# Substitutions in a nanobody against an ABM domain-containing protein

The target is an ABM domain-containing protein from Mycoplasmatota.

Target sequence: MIFVKATTYVINPEKMKPFLDYLYVLTKKTRMLEMNLSFEYGIQEDDKVVLVERWSTEKDCQDYLRNPEFKEEIETLEKMSKKVINLYQFTTIK

Starting nanobody, numbered sequentially along the chain: EVQLVESGGGLVQPGGSLRLSCTTSTSLSNVSYMGWYRQAPGKQRELVASIINSYYPSYADSMKGRFTISRDNARNTVFLEMNNLTTEDTAVYYCNALVRLSPDTSRFYWGQGTQVTVSS

Predicted starting complex, target first:
């Protein structure tokens, strides 16, 4: 069983490059965590980035969000966005 | 092998200032990210300030307004200017860099840290 989380970031298209530069660094840092199973993103339309995360447990994701090495960078991504949408999240059955 | 060397730490009184330096053995044009982290005894290491390329600085909320991060590409050095220091700023400060090694490969490197002690 693993925890899956998908987030849509709605971004002013002129800010897309700085957002992606920042998200790339966060991705590289996050993927170094043993409890992160995947951390992947792509552009949807010209103004949205969808980030899909997979974690060993929901607790591991919550601990990551509170981790002082990551917390401020995660919040910075959200502040760079016009809107942040929790697309879905769930724990897999198998 | 890429090396990061921190300097500028030391003992300072409350209300004082310090400027930390992190010098890289590679051109900063290969460095897409520099972050300053700190770790006080018994605490988790925390992000203090970072800069993506030479344009996008970011700061932890508690450091905002007191700390400034900047790059000097000619000297391959990133600075952390710390003002109005308190005893709660006492920690080992580390620099961290994401260095491009090839078009498809980047790797994080850490310095060994520099001690900052704020006491009367």
């Amino acid at each position: 069983m693993i925890f899956v989380k998908a987030t849509t970031y709605v971004i002013n298209p002129e800010k897309m490059k700085p957002f992606l530069d920042y998200l790339y660094v966060l991705t590289k840092k996050t993927r170094m965590l043993e409890m992160n199973l995947s951390f992947e993103y792509g552009i949807q339309e010209d103004d949205k980035v969808v980030l899909v995360e997979r974690w060993s447990t929901e607790k591991d994701c919550q601990d990551y969000l509170r981790n002082p090495e990551f917390k401020e960078e995660i919040e910075t991504l959200e502040k760079m966005s016009k809107k942040v949408i929790n697309l879905y999240q769930f724990t897999t059955i198998k | 092998e890429v090396q990061l060397v921190e300097s500028g730490g030391g003992l300072v009184q409350p209300g004082g200032s310090l400027r930390l330096s992190c010098t890289t053995s590679t051109s900063l044009s290969n460095v897409s990210y520099m972050g300053w982290y700190r770790q006080a005894p018994g605490k988790q290491r925390e992000l203090v300030a970072s800069i993506i390329n030479s344009y996008y600085p970011s700061y932890a909320d508690s450091m905002k307004g007191r700390f400034t991060i900047s790059r000097d590409n000619a000297r391959n050095t990133v600075f952390l200017e710390m003002n109005n220091l308190t005893t709660e700023d006492t920690a080992v400060y580390y620099c961290n860099a994401l260095v491009r090694l090839s078009p498809d490969t980047s790797r994080f490197y850490w310095g060994q840290g520099t001690q900052v002690t704020v006491s009367s």

All structures and binding effects here are computed predictions, not experimental findings.

## S50I/F108G

Is the S50I/F108G mutant predicted to retain less affinity than the parent sequence, meaning the best design so far?

Prediction: Yes, far less, so the parent stays. Binder S50 in CDR2 only grazes target E73, but F108 in CDR3 rests against target K28, K29 and M32. Glycine has no side chain to cover that patch, which may be why the mutant finds no reliable pose.

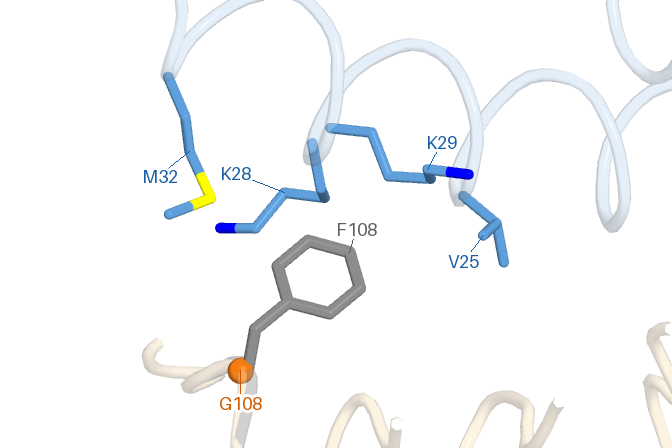
F108G on the parent's pose near target V25, K28, K29 and M32, with the old side chain gray, the new one orange and target residues blue. Each close-up shows one of several predicted models, with close polar atoms joined by dashes; the text counts only contacts that most of the models share.

## I52E/S58Y

Judge the I52E/S58Y mutant: does predicted binding drop?

Prediction: Yes, it drops sharply, with no dependable pose. In the parent's CDR2, I52 packs against target D21, Y22 and V25, while S58 hydrogen-bonds to target T76. Glutamate may be repelled by D21, and tyrosine may be too bulky beside T76.

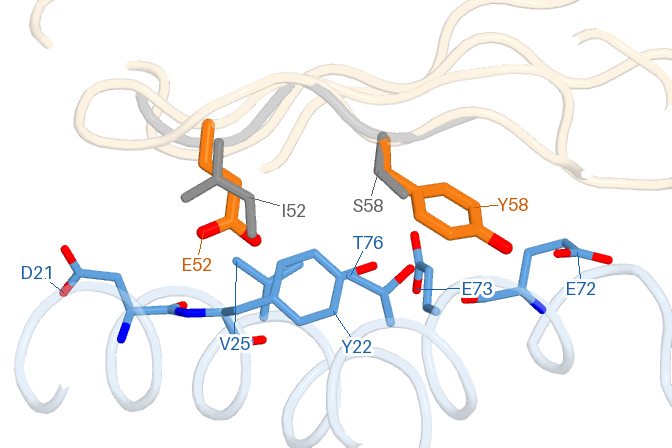
I52E/S58Y on the parent's pose near target D21, Y22, V25 and T76.

## Y33L/I52Q

Is Y33L/I52Q predicted to make the binder stickier?

Prediction: No, much less sticky, and its placement is uncertain. Binder Y33 in CDR1 lies against target V25 and hydrogen-bonds to target K29 and E73, bonds that a leucine side chain cannot make. The cost may come from this, from altered packing at binder position 52, or both.

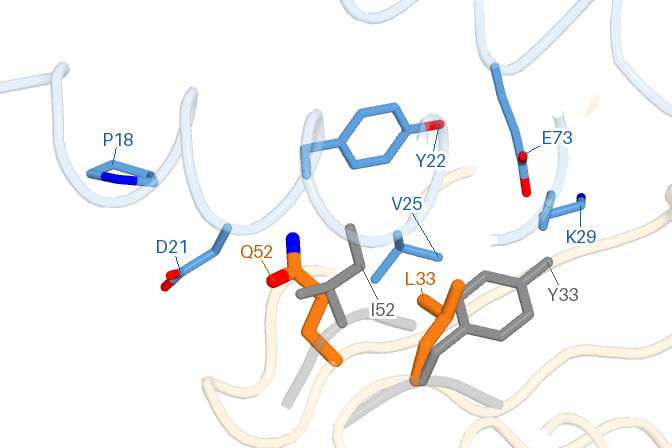
Y33L/I52Q on the parent's pose near target Y22, V25, K29 and E73.

## Y56V/L101V

Does the Y56V/L101V mutant retain less predicted affinity than the parent sequence?

Prediction: No, it holds more and becomes the parent sequence. Binder Y56 in CDR2 has no lasting target contact, whereas V56 makes a backbone hydrogen bond to target Y22. Binder S50 gains a hydrogen bond to target E73, and Y33 loses its bond to target K29.

Position 101 in CDR3 has no stable contact before or after. Compact valine may help CDR2 settle against the target, though neither substitution is tested alone.

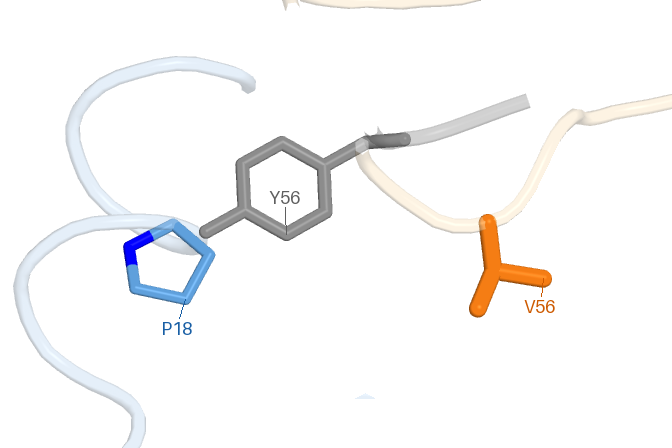
Y56V near target P18.

## I52H/S106Y

Judge the I52H/S106Y mutant: does modelled binding drop?

Prediction: Yes, steeply, and no convincing pose emerges. Binder I52 packs against target D21, Y22 and V25, and S106 in CDR3 forms a backbone hydrogen bond to target K28. A large tyrosine might disturb that loop, but its effect cannot be separated from the histidine's.

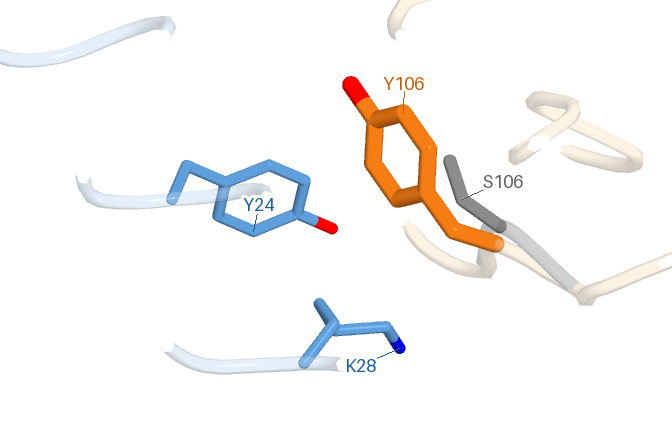
S106Y on the parent's pose near target Y24 and K28.

## I52K/S106N

Is I52K/S106N expected to make the binder stickier?

Prediction: No, far less sticky, with no trustworthy pose. Lysine at binder position 52 could in principle pair with target D21, but its long, charged side chain may fit poorly beside target Y22 and V25. Asparagine may also unsettle the backbone bond to target K28.

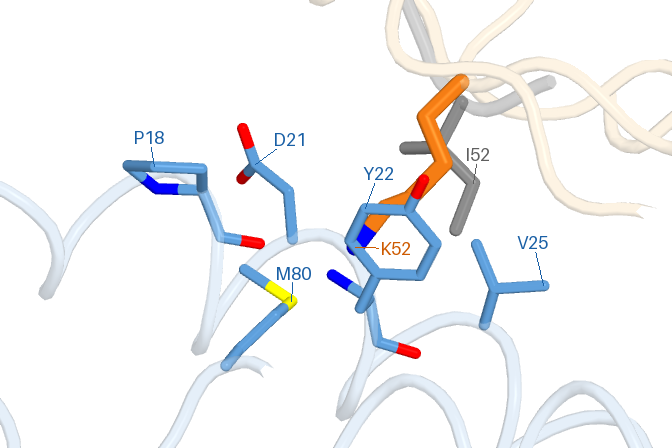
I52K on the parent's pose near target D21, Y22 and V25.

## Y33N/Y59F

Is the Y33N/Y59F mutant predicted to retain less affinity than the parent sequence?

Prediction: Yes, much less, and it cannot be placed reliably. Binder Y33 packs against target V25 and E73 and hydrogen-bonds to E73. Asparagine is polar but probably too short to do both jobs. Binder Y59 in CDR2 only brushes target E72, so its contacts say little about losing its hydroxyl.

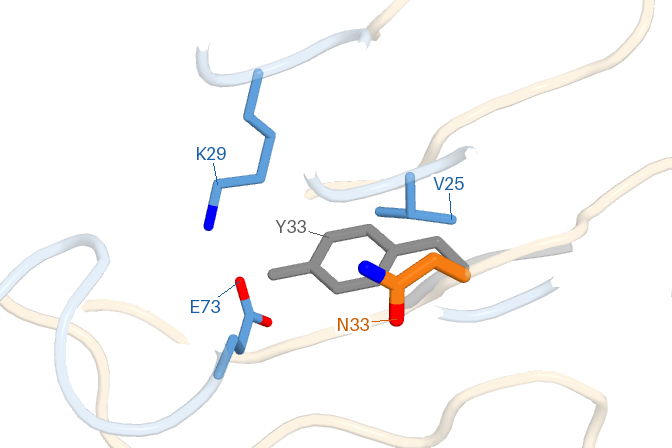
Y33N on the parent's pose near target V25, K29 and E73.

## S50T/Y55T

Judge the S50T/Y55T mutant: does computed binding drop?

Prediction: Yes, it drops heavily. Binder S50 hydrogen-bonds to target E73, whereas T50 merely skims target Y22 and E73. Y55 in CDR2 packs against target P18, D21 and Y22 and hydrogen-bonds to D21, while T55 keeps no lasting contact.

Binder R45 loses its salt bridge to target E69, L47 its packing on E69, and I52 its packing on target V25. Keeping a hydroxyl seems insufficient when the shape around it changes.

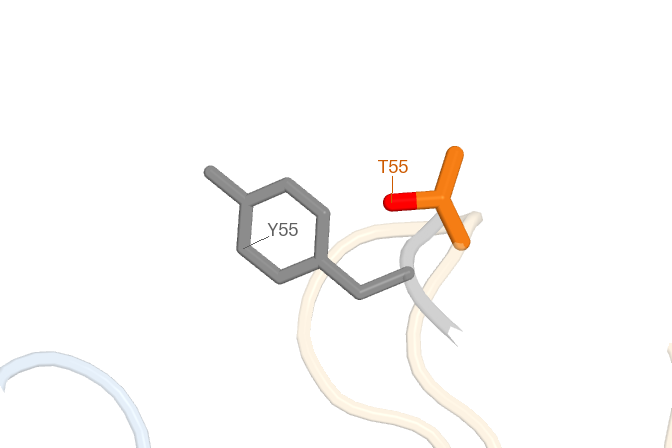
Y55T with the parent laid onto the mutant's pose, and no target residue near enough to draw.

## Y33W/Y59A

Is Y33W/Y59A predicted to make the binder stickier?

Prediction: No, far less sticky, with no settled pose. Tryptophan keeps binder position 33 aromatic, but it is wider and lacks tyrosine's hydroxyl, so it may fit poorly against target V25 and E73. Alanine at 59 gives up little direct contact but could deprive CDR2 of support.

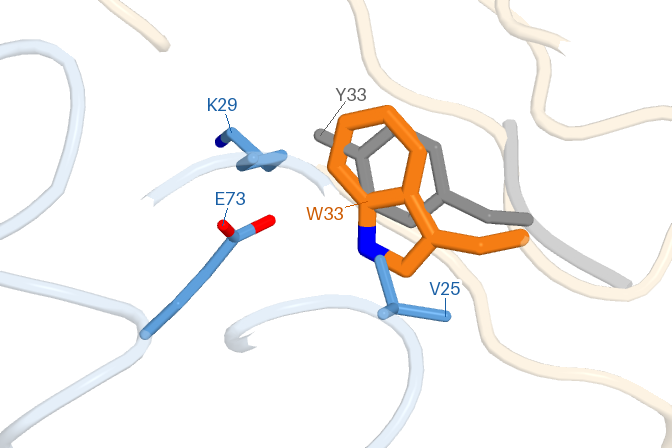
Y33W on the parent's pose near target V25, K29 and E73.

## I52L/F108L

Does the I52L/F108L mutant retain less predicted affinity than the parent sequence?

Prediction: Yes, it retains less. Of target D21, Y22 and V25, binder L52 keeps only Y22. L108 packs against target V25 and K28, giving up K29 and M32. Hydrophobicity is preserved, so shape probably matters.

Binder S32, Y33 and Y37 gain packing on target D21, Y22 and K29, respectively. However, binder L47 leaves target E69, and S50 and N53 lose their hydrogen bonds to target E73 and D21.

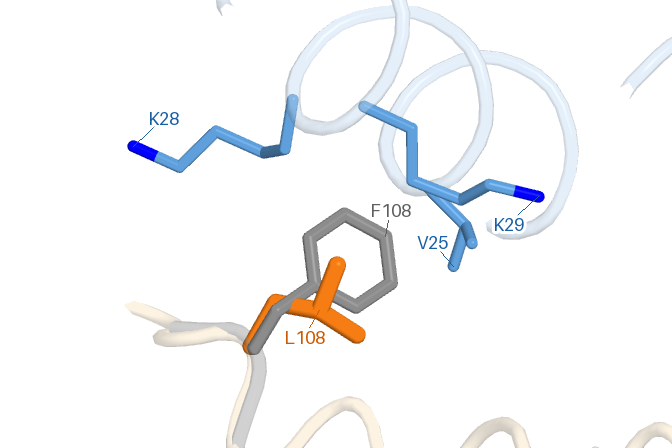
F108L near target V25, K28 and K29, with the parent laid onto the mutant's pose.

## Y55G/S106V

Judge the Y55G/S106V mutant: does predicted binding drop?

Prediction: Yes, a great deal, and the pose is unresolved. Glycine removes the binder side chain that meets target P18, D21 and Y22, and may loosen CDR2. Branched valine could also strain the CDR3 backbone where it bonds to target K28.

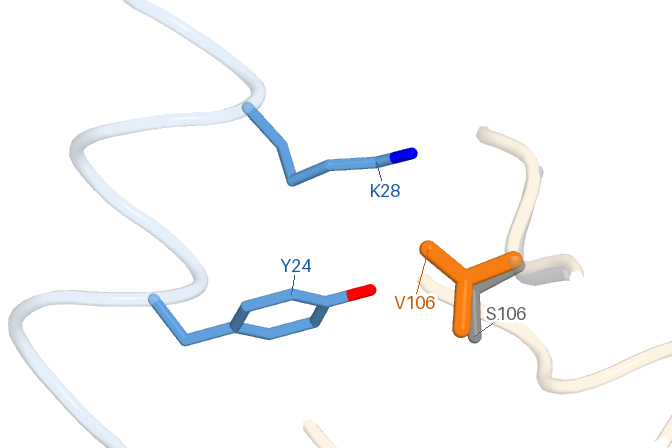
S106V on the parent's pose near target Y24 and K28.

## I52V/Y55H

Is I52V/Y55H expected to make the binder stickier?

Prediction: No, much less sticky, with no credible pose. Both original binder residues pack against target D21 and Y22, and both replacements are smaller. Shrinking them together may leave this patch poorly covered, and histidine may not reproduce Y55's hydrogen bond to D21.

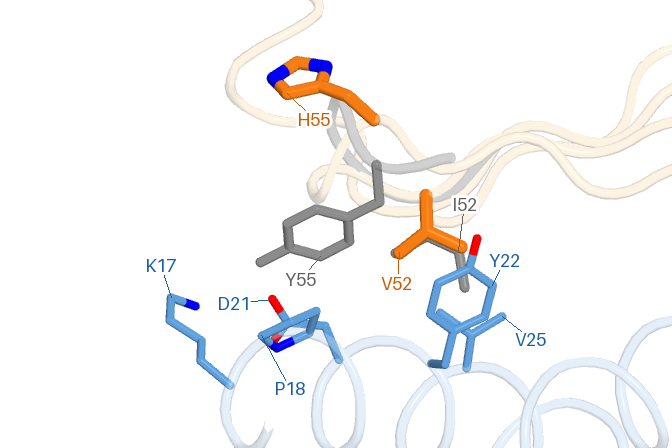
I52V/Y55H on the parent's pose near target P18, D21, Y22 and V25.

## V56M/F108W

Is the V56M/F108W mutant predicted to retain less affinity than the parent sequence?

Prediction: Yes, it retains less and docks differently. Binder M56 has no stable contact, losing the backbone bond to target Y22. W108 leaves target K28, K29 and M32 to pack against K15, K79 and M80 and hydrogen-bond to the K79 backbone. The larger side chains may not fit the original arrangement.

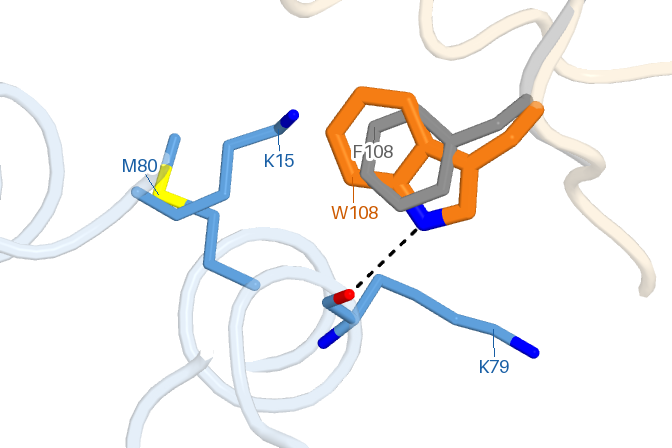
F108W near target K15, K79 and M80, with the parent laid onto the mutant's pose.

## I52H/S58V

Judge the I52H/S58V mutant: does modelled binding drop?

Prediction: No, it climbs, and this becomes the parent sequence. Binder V58 trades serine's hydrogen bond to target T76 for packing against E72 and T76, whose side-chain carbons plausibly suit a small nonpolar neighbour. H52 still packs against target Y22 and V25, but not D21. Binder F108 adds target V25, while N53 loses its bond to D21.

I52H also appears in the unfavorable I52H/S106Y mutant, so its partner substitution evidently matters.

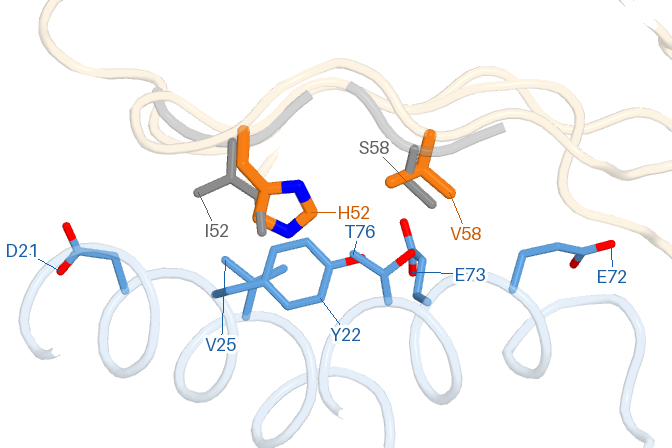
I52H/S58V near target Y22, V25, E72 and T76.

## Y59F/L98I

Is Y59F/L98I predicted to make the binder stickier?

Prediction: No, far less sticky, with no reliable placement. Binder L98 in CDR3 lies against target Y24 and K28, and isoleucine's earlier branch point may spoil that fit. Binder Y59 scarcely reaches target E72. The contacts do not explain so large a loss from such mild substitutions.

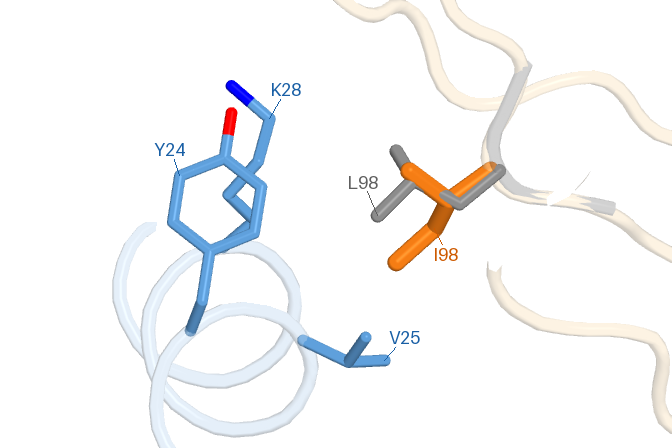
L98I on the parent's pose near target Y24, V25 and K28.

## S54Y/F108G

Does the S54Y/F108G mutant retain less predicted affinity than the parent sequence?

Prediction: Yes, far less, and its pose is uncertain. Binder S54 in CDR2 has no lasting contact to lose, whereas F108 covers target V25, K28, K29 and M32. A second large loss with F108G points toward the missing ring, although tyrosine at 54 may contribute.

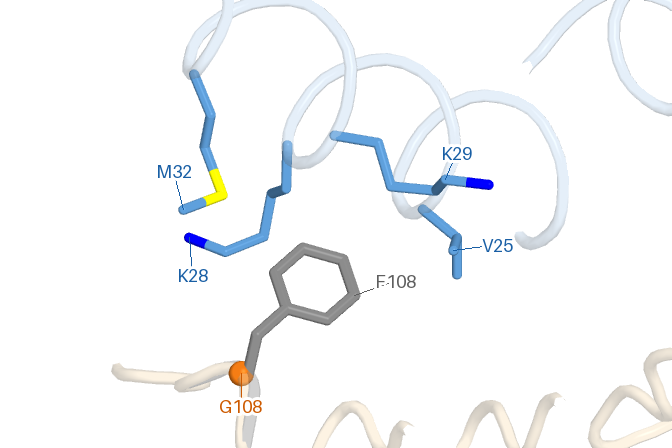
F108G on the parent's pose near target V25, K28, K29 and M32.

## Y59N/L98E

Judge the Y59N/L98E mutant: does computed binding drop?

Prediction: Yes, sharply, with no dependable pose. Glutamate at binder position 98 might pair with target K28, but it sacrifices leucine's nonpolar fit against K28 and Y24. Asparagine also removes the ring at binder position 59, lightly touching target E72, so the cause remains open.

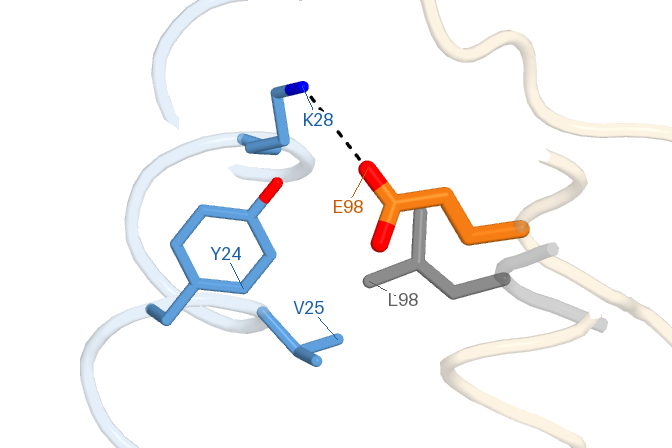
L98E near target Y24, V25 and K28.

## Y55W/F108D

Is Y55W/F108D expected to make the binder stickier?

Prediction: No, much less sticky, and no convincing pose appears. Binder Y55 now packs only against target Y22, where tryptophan may be too large. Aspartate at 108 complements the charge of target K28 and K29, but probably cannot replace a ring spanning their carbon chains, V25 and M32.

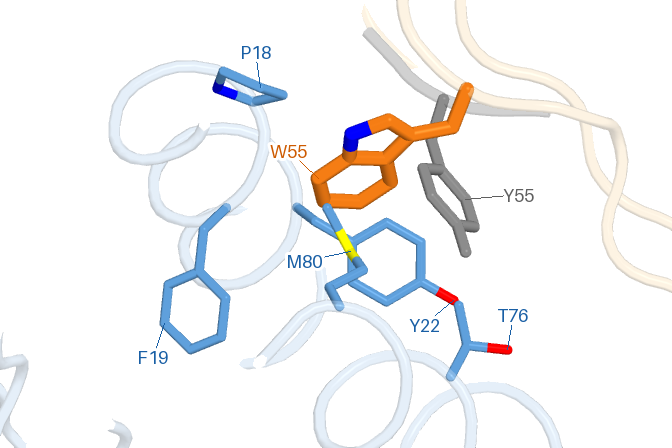
Y55W on the parent's pose near target P18, Y22 and M80.

## H52T/T105D

Is the H52T/T105D mutant predicted to retain less affinity than the parent sequence?

Prediction: No, it holds more, and both substitutions are kept. Binder T52 packs against target D21 and Y22, where histidine meets Y22 and V25. Binder S50 gains a backbone hydrogen bond to Y22, while Y55 stops packing against it.

Position 105 in CDR3 has no stable contact with either side chain. Small, polar threonine may suit the surface beside D21, but the gain belongs to the pair.

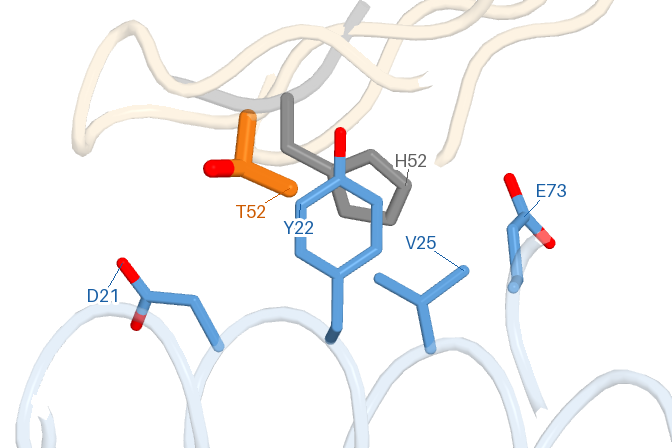
H52T near target D21, Y22, V25 and E73.

## The resulting design

The best design carries I52T/Y56V/S58V/L101V/T105D. It is predicted to bind far better than the starting nanobody, with a confidently modelled interface.

Final sequence: EVQLVESGGGLVQPGGSLRLSCTTSTSLSNVSYMGWYRQAPGKQRELVASITNSYVPVYADSMKGRFTISRDNARNTVFLEMNNLTTEDTAVYYCNALVRVSPDDSRFYWGQGTQVTVSS

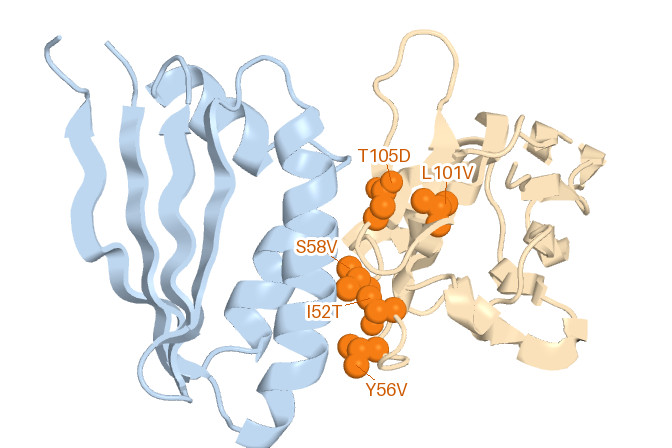
The whole final complex, with the target pale blue, the binder pale orange and the side chains that differ from the start as orange spheres.

## What this target wants from a binder

The predictions favor closely fitted packing on two helical stretches of the target, P18 to M32 and E72 to T76. Binder Y33 supplies a ring for target V25 and a hydroxyl for E73. F108 and L98 provide nonpolar cover for target Y24, V25, K28, K29 and M32, and S106 adds a backbone bond to K28.

In CDR2, the predictions favor compact side chains at several positions: S50 bonding to target Y22 and E73, T52 and S54 beside D21, V56 against P18 and Y22, and V58 against Y22, E72, E73 and T76. The untested framework contacts also help form the interface, with binder Y37 bonding to target K29, R45 pairing with E69, and Q44, E46 and L47 meeting P68.

The predictions argue against charged residues at binder positions 52, 98 and 108, and against replacing Y33, L98, S106 or F108. Y55 and Y59 also look safer retained, although their final contacts do not explain why. Every mutant carries two substitutions, so each of these single-position preferences is an inference.